Client: I'd like to understand the patch of the target that our binder covers before we discuss any changes. The target is a helix-turn-helix domain-containing protein from Actinomycetes, and the binder is a nanobody. Residues are numbered sequentially along each chain as shown.
Target: MQHRAPEVHSPRERRDVESGEPGGAVPVRLHRIPDAMRLLSLSRSVIYEQIRSGRLRSVRQGRTRLIPADAIAEYVELLVREADDGAA
Starting binder: QVQLVEYGGGSVQAGGYLRLSCVASGSTDRIIVMGWYRQAPGKERELVASIIGNIYPKYADSVKGRFTISRDNAKNTVYLQMNSLKPEDTAVYYCAARLVGSREGYYWGQGTQVTVSS

Computed backbone of the complex, before any changes:
């Protein structure tokens, strides 16, 4: 039987910060834009459109824009909901 | 605007295989979801398989392990490999696509008949 940690740790909160937070949840994989294009089957211009609109989260490392692996997962979850709604 | 054209339907015996393809034209660089639906006479249209980008295929329980969806971005084509076909797979198969930012839901092809006989 496993015990469960209390949920009261961080109701809120600080989140946009959490997404870019260094040292918190260490991002294991960052994708370059050509890889994100291949994974999502979208053109470069559409990828940047989705970044600009806030639907696809990105970070910068020097001059390079990168897409965290969890940002792709979040984006896919959004698209799954939209696809399920559209199929009805 | 997107147009979808299905190919590869036909008649086969149970246990056989078919490969459907669907070629997209138009705003293909905005297509984020492609999929296959089917409708047998007297039944509602049901999802068979869909894929978001090239990362997350999803299958109806009745076809898991037998059908595989894949996508060729260079050809703007989605495929449905159908193995171990059963008479219950008999239906009209429709290609579907959803574009990024679209509120209209899916674009649909005209459908292709698949008939599996005993």
């Amino acid at each position: 039987m496993q015990h469960r940690a209390p949920e009261v740790h961080s109701p809120r909160e600080r989140r946009d910060v959490e997404s870019g937070e260094p040292g918190g949840a260490v991002p294991v994989r960052l994708h370059r834009i050509p890889d994100a294009m291949r994974l999502l089957s979208l053109s470069r211009s559409v990828i940047y459109e989705q970044i600009r609109s806030g639907r696809l989260r990105s970070v910068r490392q020097g001059r390079t824009r990168l897409i965290p692996a969890d940002a792709i997962a979040e984006y896919v979850e959004l698209l799954v909901r939209e696809a399920d709604d559209g199929a009805a | 605007q997107v147009q979808l054209v299905e190919y590869g339907g036909g008649s086969v015996q149970a246990g056989g295989y078919l490969r459907l393809s669907c070629v997209a034209s138009g705003s293909t660089d905005r297509i984020i979801v492609m999929g296959w639906y089917r409708q047998a006479p007297g039944k509602e249209r049901e999802l068979v398989a869909s894929i978001i980008g090239n990362i997350y295929p999803k299958y109806a329980d009745s076809v898991k392990g037998r059908f595989t969806i894949s996508r060729d971005n260079a050809k703007n084509t989605v495929y449905l490999q159908m193995n171990s076909l059963k008479p219950e797979d008999t239906a009209v198969y429709y290609c579907a696509a959803r574009l990024v930012g679209s509120r209209e839901g899916y674009y649909w092809g005209q459908g292709t008949q698949v008939t599996v006989s005993s």

Consultant: The patch is greasy in the middle and polar around it. Target residues Leu39, Leu40, Leu42, Val46, Val76 and Leu79 form the nonpolar part, Ser41 and Ser43 sit in a loop beside it, and Glu49 and Glu82 add negative charge. In the binder, CDR1 places Asp29 against Ser43, Arg30 in a salt bridge with Glu49, and Ile32 among the leucines. CDR2 covers Leu39 and Val76, while CDR3 sets Val100 against Leu42, Val46 and Gln50. All of this is modelled: structures and binding outcomes alike are computer estimates, and none has been measured.

Client: Take Asn54Gly in CDR2 together with Arg98Ala in CDR3. Asn54 hydrogen-bonds to target Ser41 and to the backbone of Arg38, and pairs backbone to backbone with Leu39. Arg98 hydrogen-bonds to the backbone of Glu82. Should this design bind worse than the starting one?

Consultant: Yes, it is predicted to bind far worse, so the starting design remains the best. The model gives no trustworthy placement for either new residue, so there are no new contacts to read. Glycine and alanine cannot make the side-chain hydrogen bonds of the residues they replace, which probably matters, but the pair doesn't show which loss costs more.

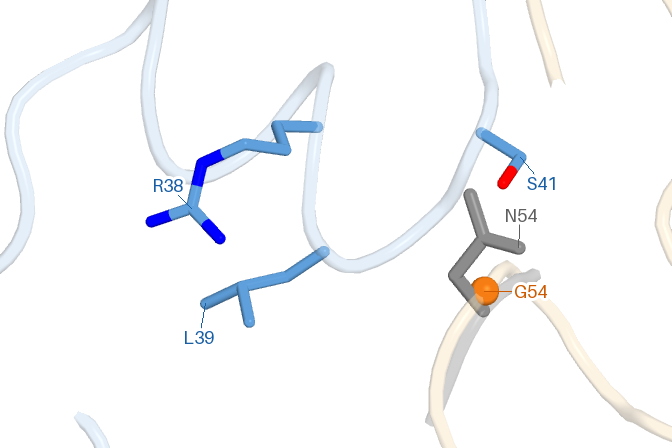
Close-up of Asn54Gly, with the old side chain in gray, the new one in orange and the target's Arg38, Leu39 and Ser41 in blue. Here and below, any dashes link polar atoms that lie close in one sampled model; only those that persist from model to model count as bonds in the text.

Client: Next is Thr28Val in CDR1. Thr28 has no lasting contact with the target. True or false: this design binds less tightly than the best so far?

Consultant: False; predicted binding is roughly equal, and the starting design stays in place. Val28 makes no lasting contact either. The likely reason is simply that this side chain is not part of the interface, so trading a polar group for a nonpolar one changes little.

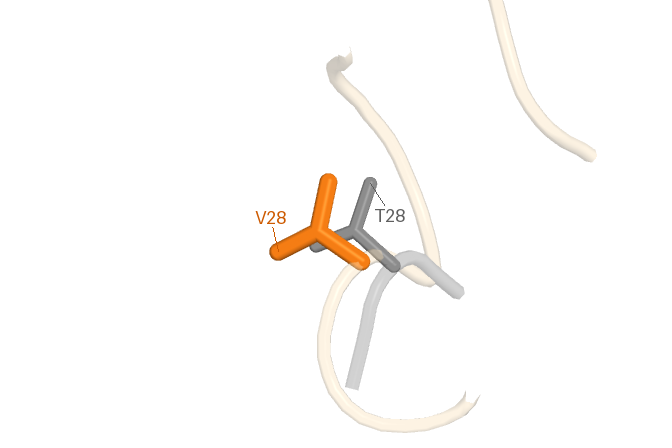
Close-up of Thr28Val, with no target residue near enough to be drawn.

Client: Now Gly53Pro in CDR2. Gly53 only skims target residues Leu39, Leu40 and Ser41. How should this design be ranked against the best so far?

Consultant: Far below it, by prediction, so it is not carried forward. Pro53 skims the same three residues, but its neighbors suffer: Ile32 no longer rests against Leu40, Ile55 leaves Leu39, and Asn54 loses its backbone pairing with Leu39. Glycine is the most flexible residue and proline the most rigid, so the replacement may disturb how the loop is held.

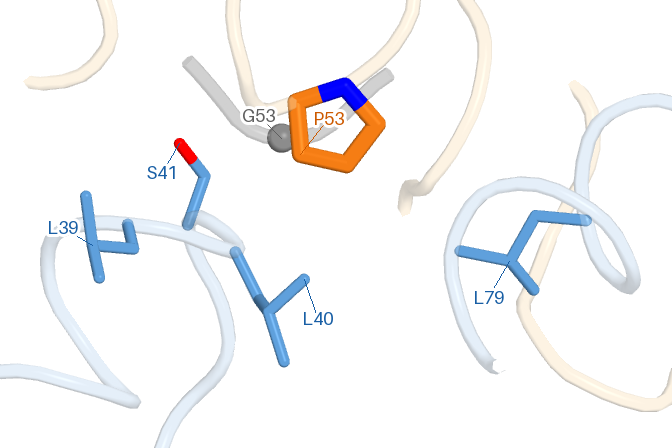
Close-up of Gly53Pro beside the target's Leu39, Leu40, Ser41 and Leu79.

Client: Consider Asp29Leu in CDR1. Asp29 hydrogen-bonds to target Ser43 and lies against it. Is this design worth pursuing for binding?

Consultant: No, it is expected to bind far worse, and the starting design stands. Leu29 finds no stable partner, the whole pose shifts, and Asn54 and Asn73 both lose contacts with Ser41. A plausible reason is that leucine's nonpolar side chain cannot hydrogen-bond to the serine.

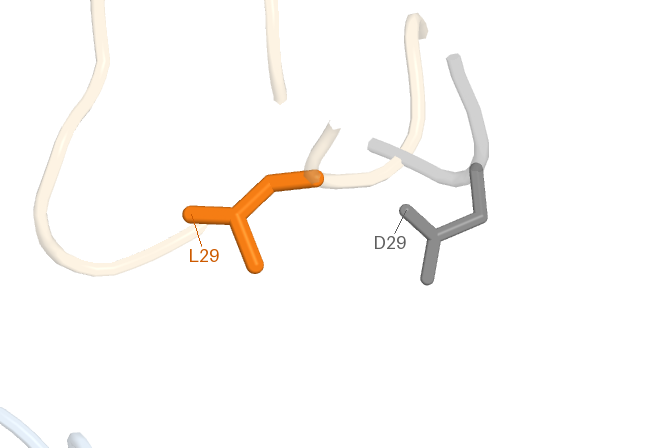
Close-up of Asp29Leu, with the old binder laid onto the new pose and no target residue near enough to be drawn.

Client: Suppose Arg98Lys were introduced in CDR3. The arginine hydrogen-bonds to the backbone of target Glu82. What would happen to binding?

Consultant: It would probably weaken, by a clear margin, so Arg98 is kept. Lys98 merely comes near Glu82. Asn73 gains a hydrogen bond to the backbone of Arg38, but Asn54 loses its side-chain hydrogen bonds to that backbone and to Ser41. Both side chains are positively charged, so charge alone seems insufficient; arginine can form more hydrogen bonds than lysine, which may be what counts here.

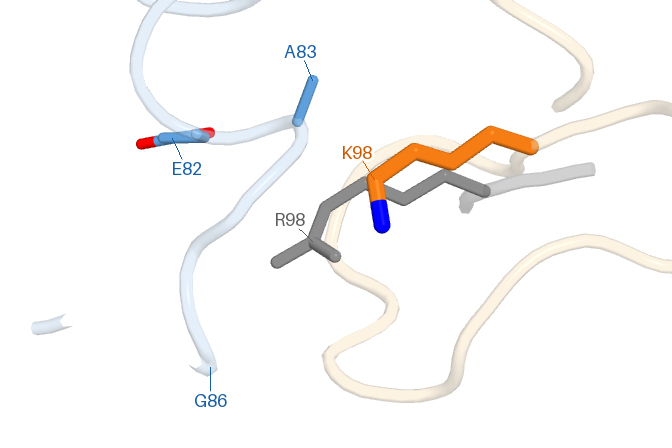
Close-up of Arg98Lys beside the target's Glu82, Ala83 and Gly86.

Client: Back to Asp29, the residue that meets Ser43, this time as Asp29Tyr. Does it bring about stronger binding than the best design so far?

Consultant: No, binding is predicted to weaken greatly, and the starting design holds. The binder settles into a different pose, where Tyr29 has no firm contact. Tyrosine can hydrogen-bond, so polarity by itself does not appear to be enough; it is also bulkier than aspartate and lacks its negative charge.

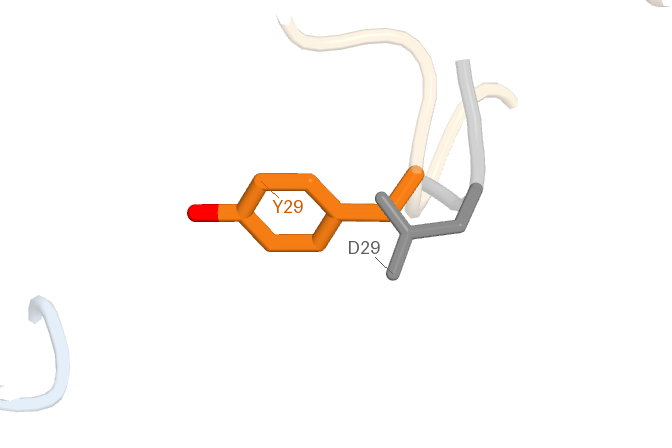
Close-up of Asp29Tyr, with the old binder laid onto the new pose and no target residue near enough to be drawn.

Client: And Asp29Trp, again giving up the contact with Ser43? Should that design bind worse than the best so far?

Consultant: Yes, far worse by prediction, so aspartate stays. The pose again differs, and Trp29 gains no stable contact. Leucine, tyrosine and tryptophan differ in size and polarity, but all lack the acid's negative charge, which makes that loss a reasonable suspect.

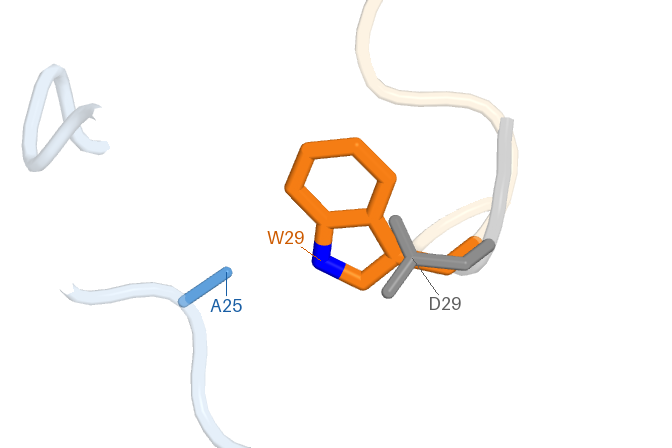
Close-up of Asp29Trp, with the old binder laid onto the new pose and the target's Ala25 drawn.

Client: Let's move to the end of CDR3 with Tyr106Asp. Tyr106 only grazes target Ala83. True or false: this design binds less tightly?

Consultant: False; it is predicted to bind about as well, which gives no cause to replace the starting design. Asp106 makes no firm contact, and Asn54 loses its side-chain hydrogen bonds to Ser41 and the backbone of Arg38. The tyrosine was contributing little, which probably explains why losing it costs little; the modelled changes at Asn54 bring no visible penalty.

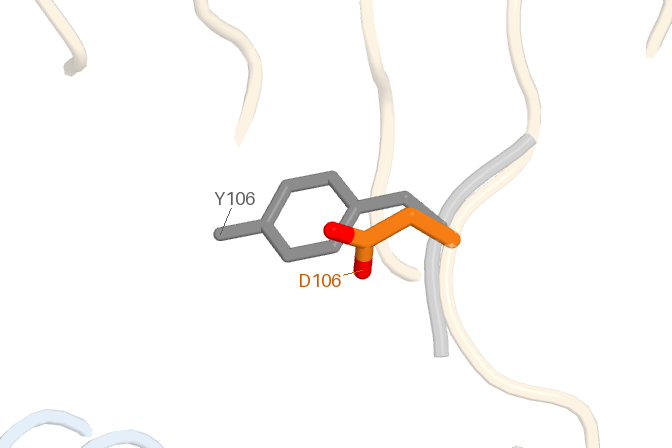
Close-up of Tyr106Asp, with the old binder laid onto the new pose and no target residue near enough to be drawn.

Client: Its neighbor next: Gly105Gln. Gly105 comes only lightly near target Gly86. How does this design rank?

Consultant: Level with the best so far, by prediction, so nothing changes. Gln105 forms no lasting contact, and Asn54 loses the same two side-chain hydrogen bonds. Glutamine offers a longer, polar side chain, but it seems to find nothing to bond with.

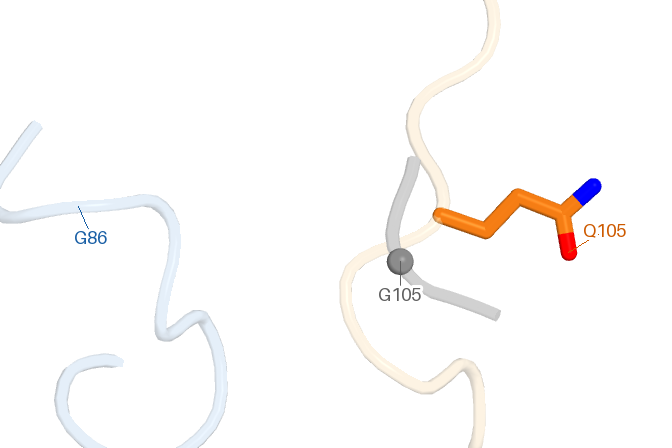
Close-up of Gly105Gln beside the target's Gly86.

Client: Here is another pair: Asp29Ser with Val100Arg. Asp29 meets Ser43, and Val100 sits against Leu42, Val46 and Gln50. Is the design worth pursuing?

Consultant: No, it is predicted to bind far worse, and the starting design remains. Neither new residue can be placed reliably. Arginine brings charge and bulk to a largely nonpolar spot, a likely problem, but serine also removes the acid at 29, so the blame cannot be divided.

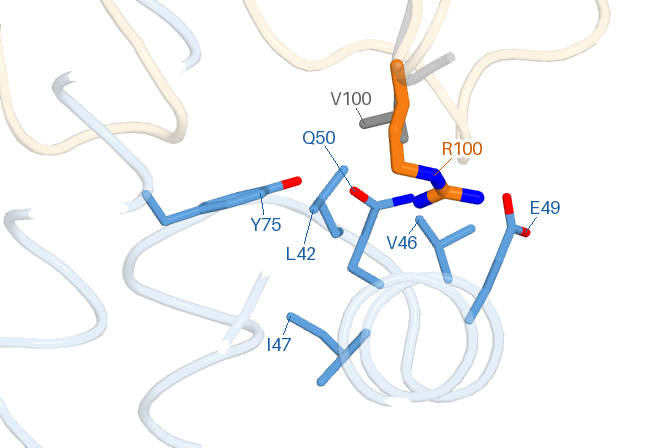
Close-up of Val100Arg, laid onto the earlier pose, with the target's Leu42, Val46, Ile47, Glu49, Gln50 and Tyr75.

Client: Suppose Tyr106Lys were introduced, replacing the tyrosine that grazes Ala83. What would happen to binding?

Consultant: Probably little change at all, so the starting design stays. Lys106 has no firm contact, and Asn54 loses its hydrogen bond to Ser41. Since a negative and a positive side chain both leave predicted binding level here, the position seems indifferent to charge.

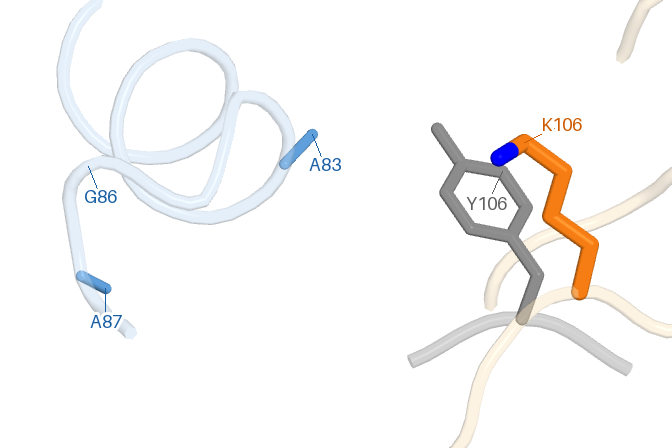
Close-up of Tyr106Lys beside the target's Ala83, Gly86 and Ala87.

Client: What about Asp29Ala, which trims the Ser43-binding side chain to a stub? Does it bring stronger binding than the best design so far?

Consultant: No, predicted binding falls sharply, and Asp29 is retained. Ala29 comes near Ser41, Leu42, Ser43 and Val46 without a firm hold on any. Alanine is small, so bulk cannot be the only trouble at this position; the missing acid, with its ability to hydrogen-bond, fits all the replacements seen here.

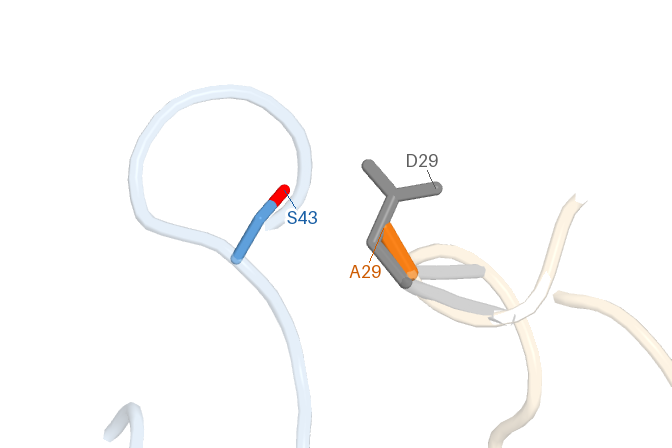
Close-up of Asp29Ala, with the old binder laid onto the new pose and the target's Ser43 drawn.

Client: Now Val100Met together with Gly105Gln. Val100 rests on Leu42, Val46 and Gln50, while Gly105 is only close to Gly86. Should this design bind worse than the best so far?

Consultant: Yes, far worse by prediction, so it is set aside. Neither new residue has a dependable position. Gly105Gln alone left predicted binding level, so suspicion falls on Val100Met or on the combination. Methionine is nonpolar too, but longer and more flexible than valine, so it may fit this spot poorly.

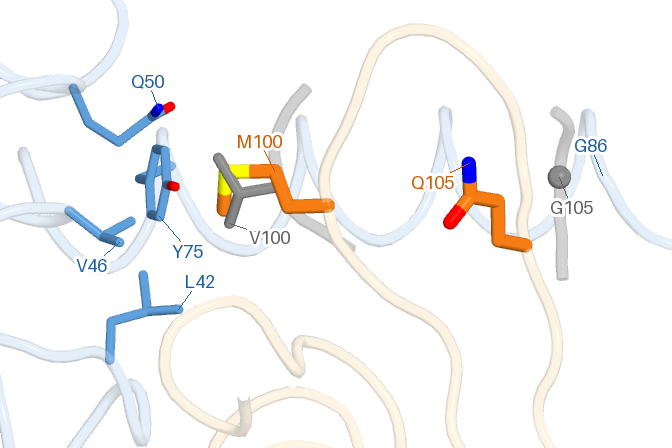
Close-up of Val100Met and Gly105Gln, with the target's Leu42, Val46, Gln50, Tyr75 and Gly86.

Client: Next, Gly105Pro with Tyr106Leu. The old residues only graze Gly86 and Ala83. True or false: this design binds less tightly than the best so far?

Consultant: False; it is predicted to bind more tightly, by a clear margin, and becomes the best design so far. Yet neither Pro105 nor Leu106 touches the target firmly, and Asn54 loses its side-chain hydrogen bonds to Ser41 and the backbone of Arg38. The contacts don't explain the gain, and the two replacements cannot be credited separately.

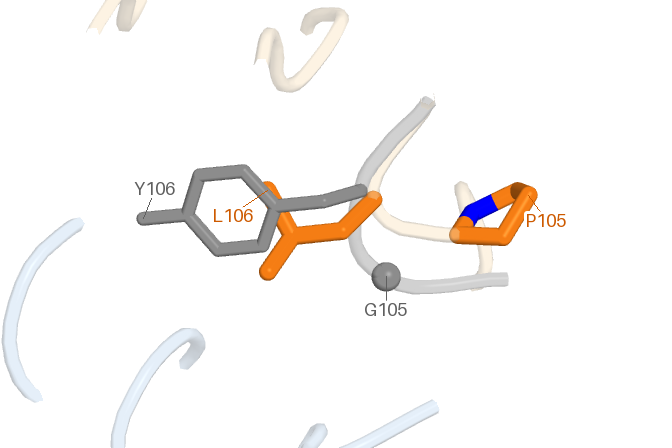
Close-up of Gly105Pro and Tyr106Leu, with the old binder laid onto the new pose and no target residue near enough to be drawn.

Client: Building on that design, consider Pro105Phe. Pro105 has no firm contact. How should it be ranked?

Consultant: Above the best so far, clearly so by prediction, and it is carried forward. Phe105 itself still has no lasting contact. The gains lie elsewhere: Arg71 rests against Ser41, Asn73 hydrogen-bonds to the backbone of Arg38, and Arg98 to that of Leu79. These may account for the improvement, though how phenylalanine promotes them is not evident.

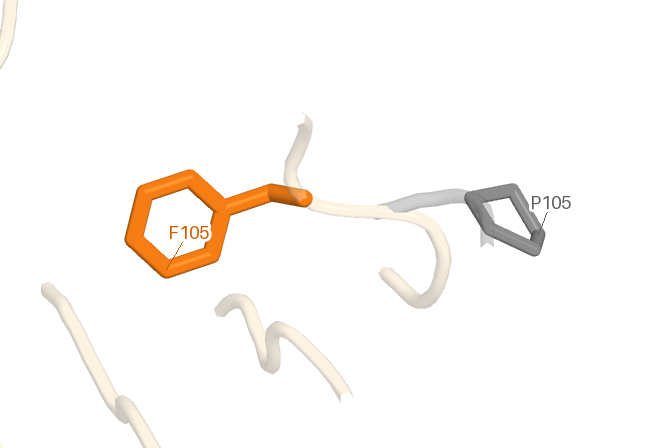
Close-up of Pro105Phe, with the old binder laid onto the new pose and no target residue near enough to be drawn.

Client: With Phe105 and Leu106 kept, what about Glu104Ser? Glu104 has no firm target contact. Is it worth pursuing?

Consultant: Yes, it is predicted to bind better, again clearly, and it becomes the new best. Ser104 comes close to target Asp84. Beside it, Arg103 now hydrogen-bonds to the backbone of Glu82 and pairs backbone to backbone with Asp84; Ile52 meets Ala88, while Arg71 leaves Ser41. Removing a negative charge near the acidic Asp84 probably eases repulsion.

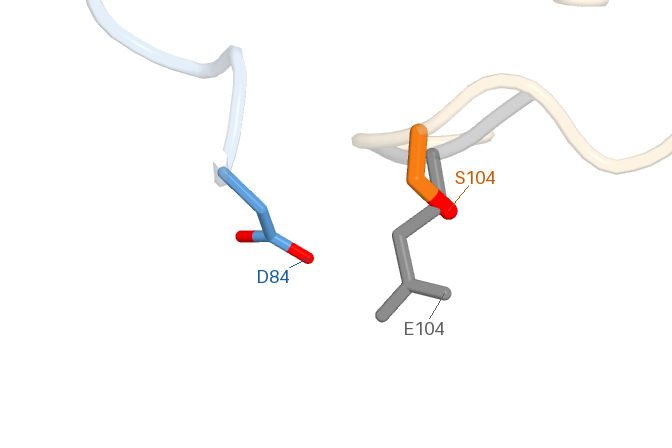
Close-up of Glu104Ser beside the target's Asp84.

Client: Where does that leave us overall?

Consultant: This last design is the overall best, predicted to bind far better than the starting one. It carries Glu104Ser, Gly105Phe and Tyr106Leu. In its model, Arg98 forms a salt bridge with Glu82, Arg103 forms one with Asp84, and Phe105 now rests on Ala87.
Final binder: QVQLVEYGGGSVQAGGYLRLSCVASGSTDRIIVMGWYRQAPGKERELVASIIGNIYPKYADSVKGRFTISRDNAKNTVYLQMNSLKPEDTAVYYCAARLVGSRSFLYWGQGTQVTVSS

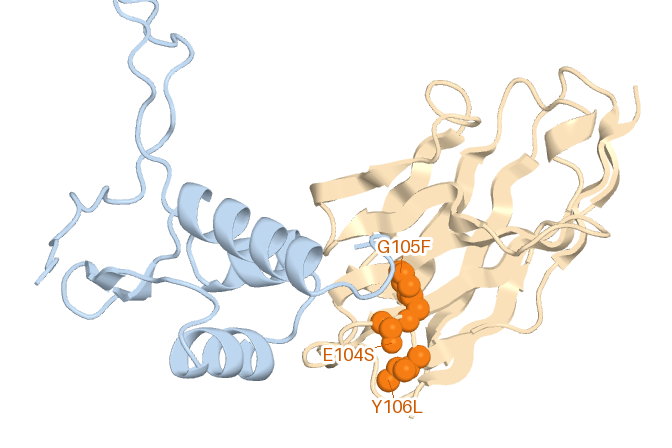
The whole final complex, with the target in pale blue, the binder in pale orange and the side chains that differ from the start as orange spheres.

Client: So what does this target want from a binder?

Consultant: The predictions favor an acid at binder position 29, facing Ser43: leucine, tyrosine, tryptophan and alanine each did far worse alone, and serine did so alongside another change. They favor arginine over lysine at 98, near Glu82. At 100, compact, nonpolar valine looks best against Leu42, Val46 and Gln50, though both alternatives were tested in pairs. Glycine at 53 is worth keeping, and proline there is best avoided.

Asn54 is less certain. Its one replacement came with Arg98Ala, and some designs lost its side-chain hydrogen bonds without a predicted penalty. Arg30 with Glu49, and Ile32 among the leucines, look useful in the model but were never varied.

Near the target's acidic end, the predictions favor serine over glutamate at 104, leaving Arg103 to meet Asp84. Position 105 tolerates glutamine and does better with phenylalanine than proline when Leu106 is present. Position 106 accepts aspartate or lysine, while leucine's own share in the gain is unknown. Position 28 seems free to vary. The broad lesson is to match charge and shape where the binder makes firm contact, and to remember that residues at the edge can alter predicted binding without a clear contact of their own.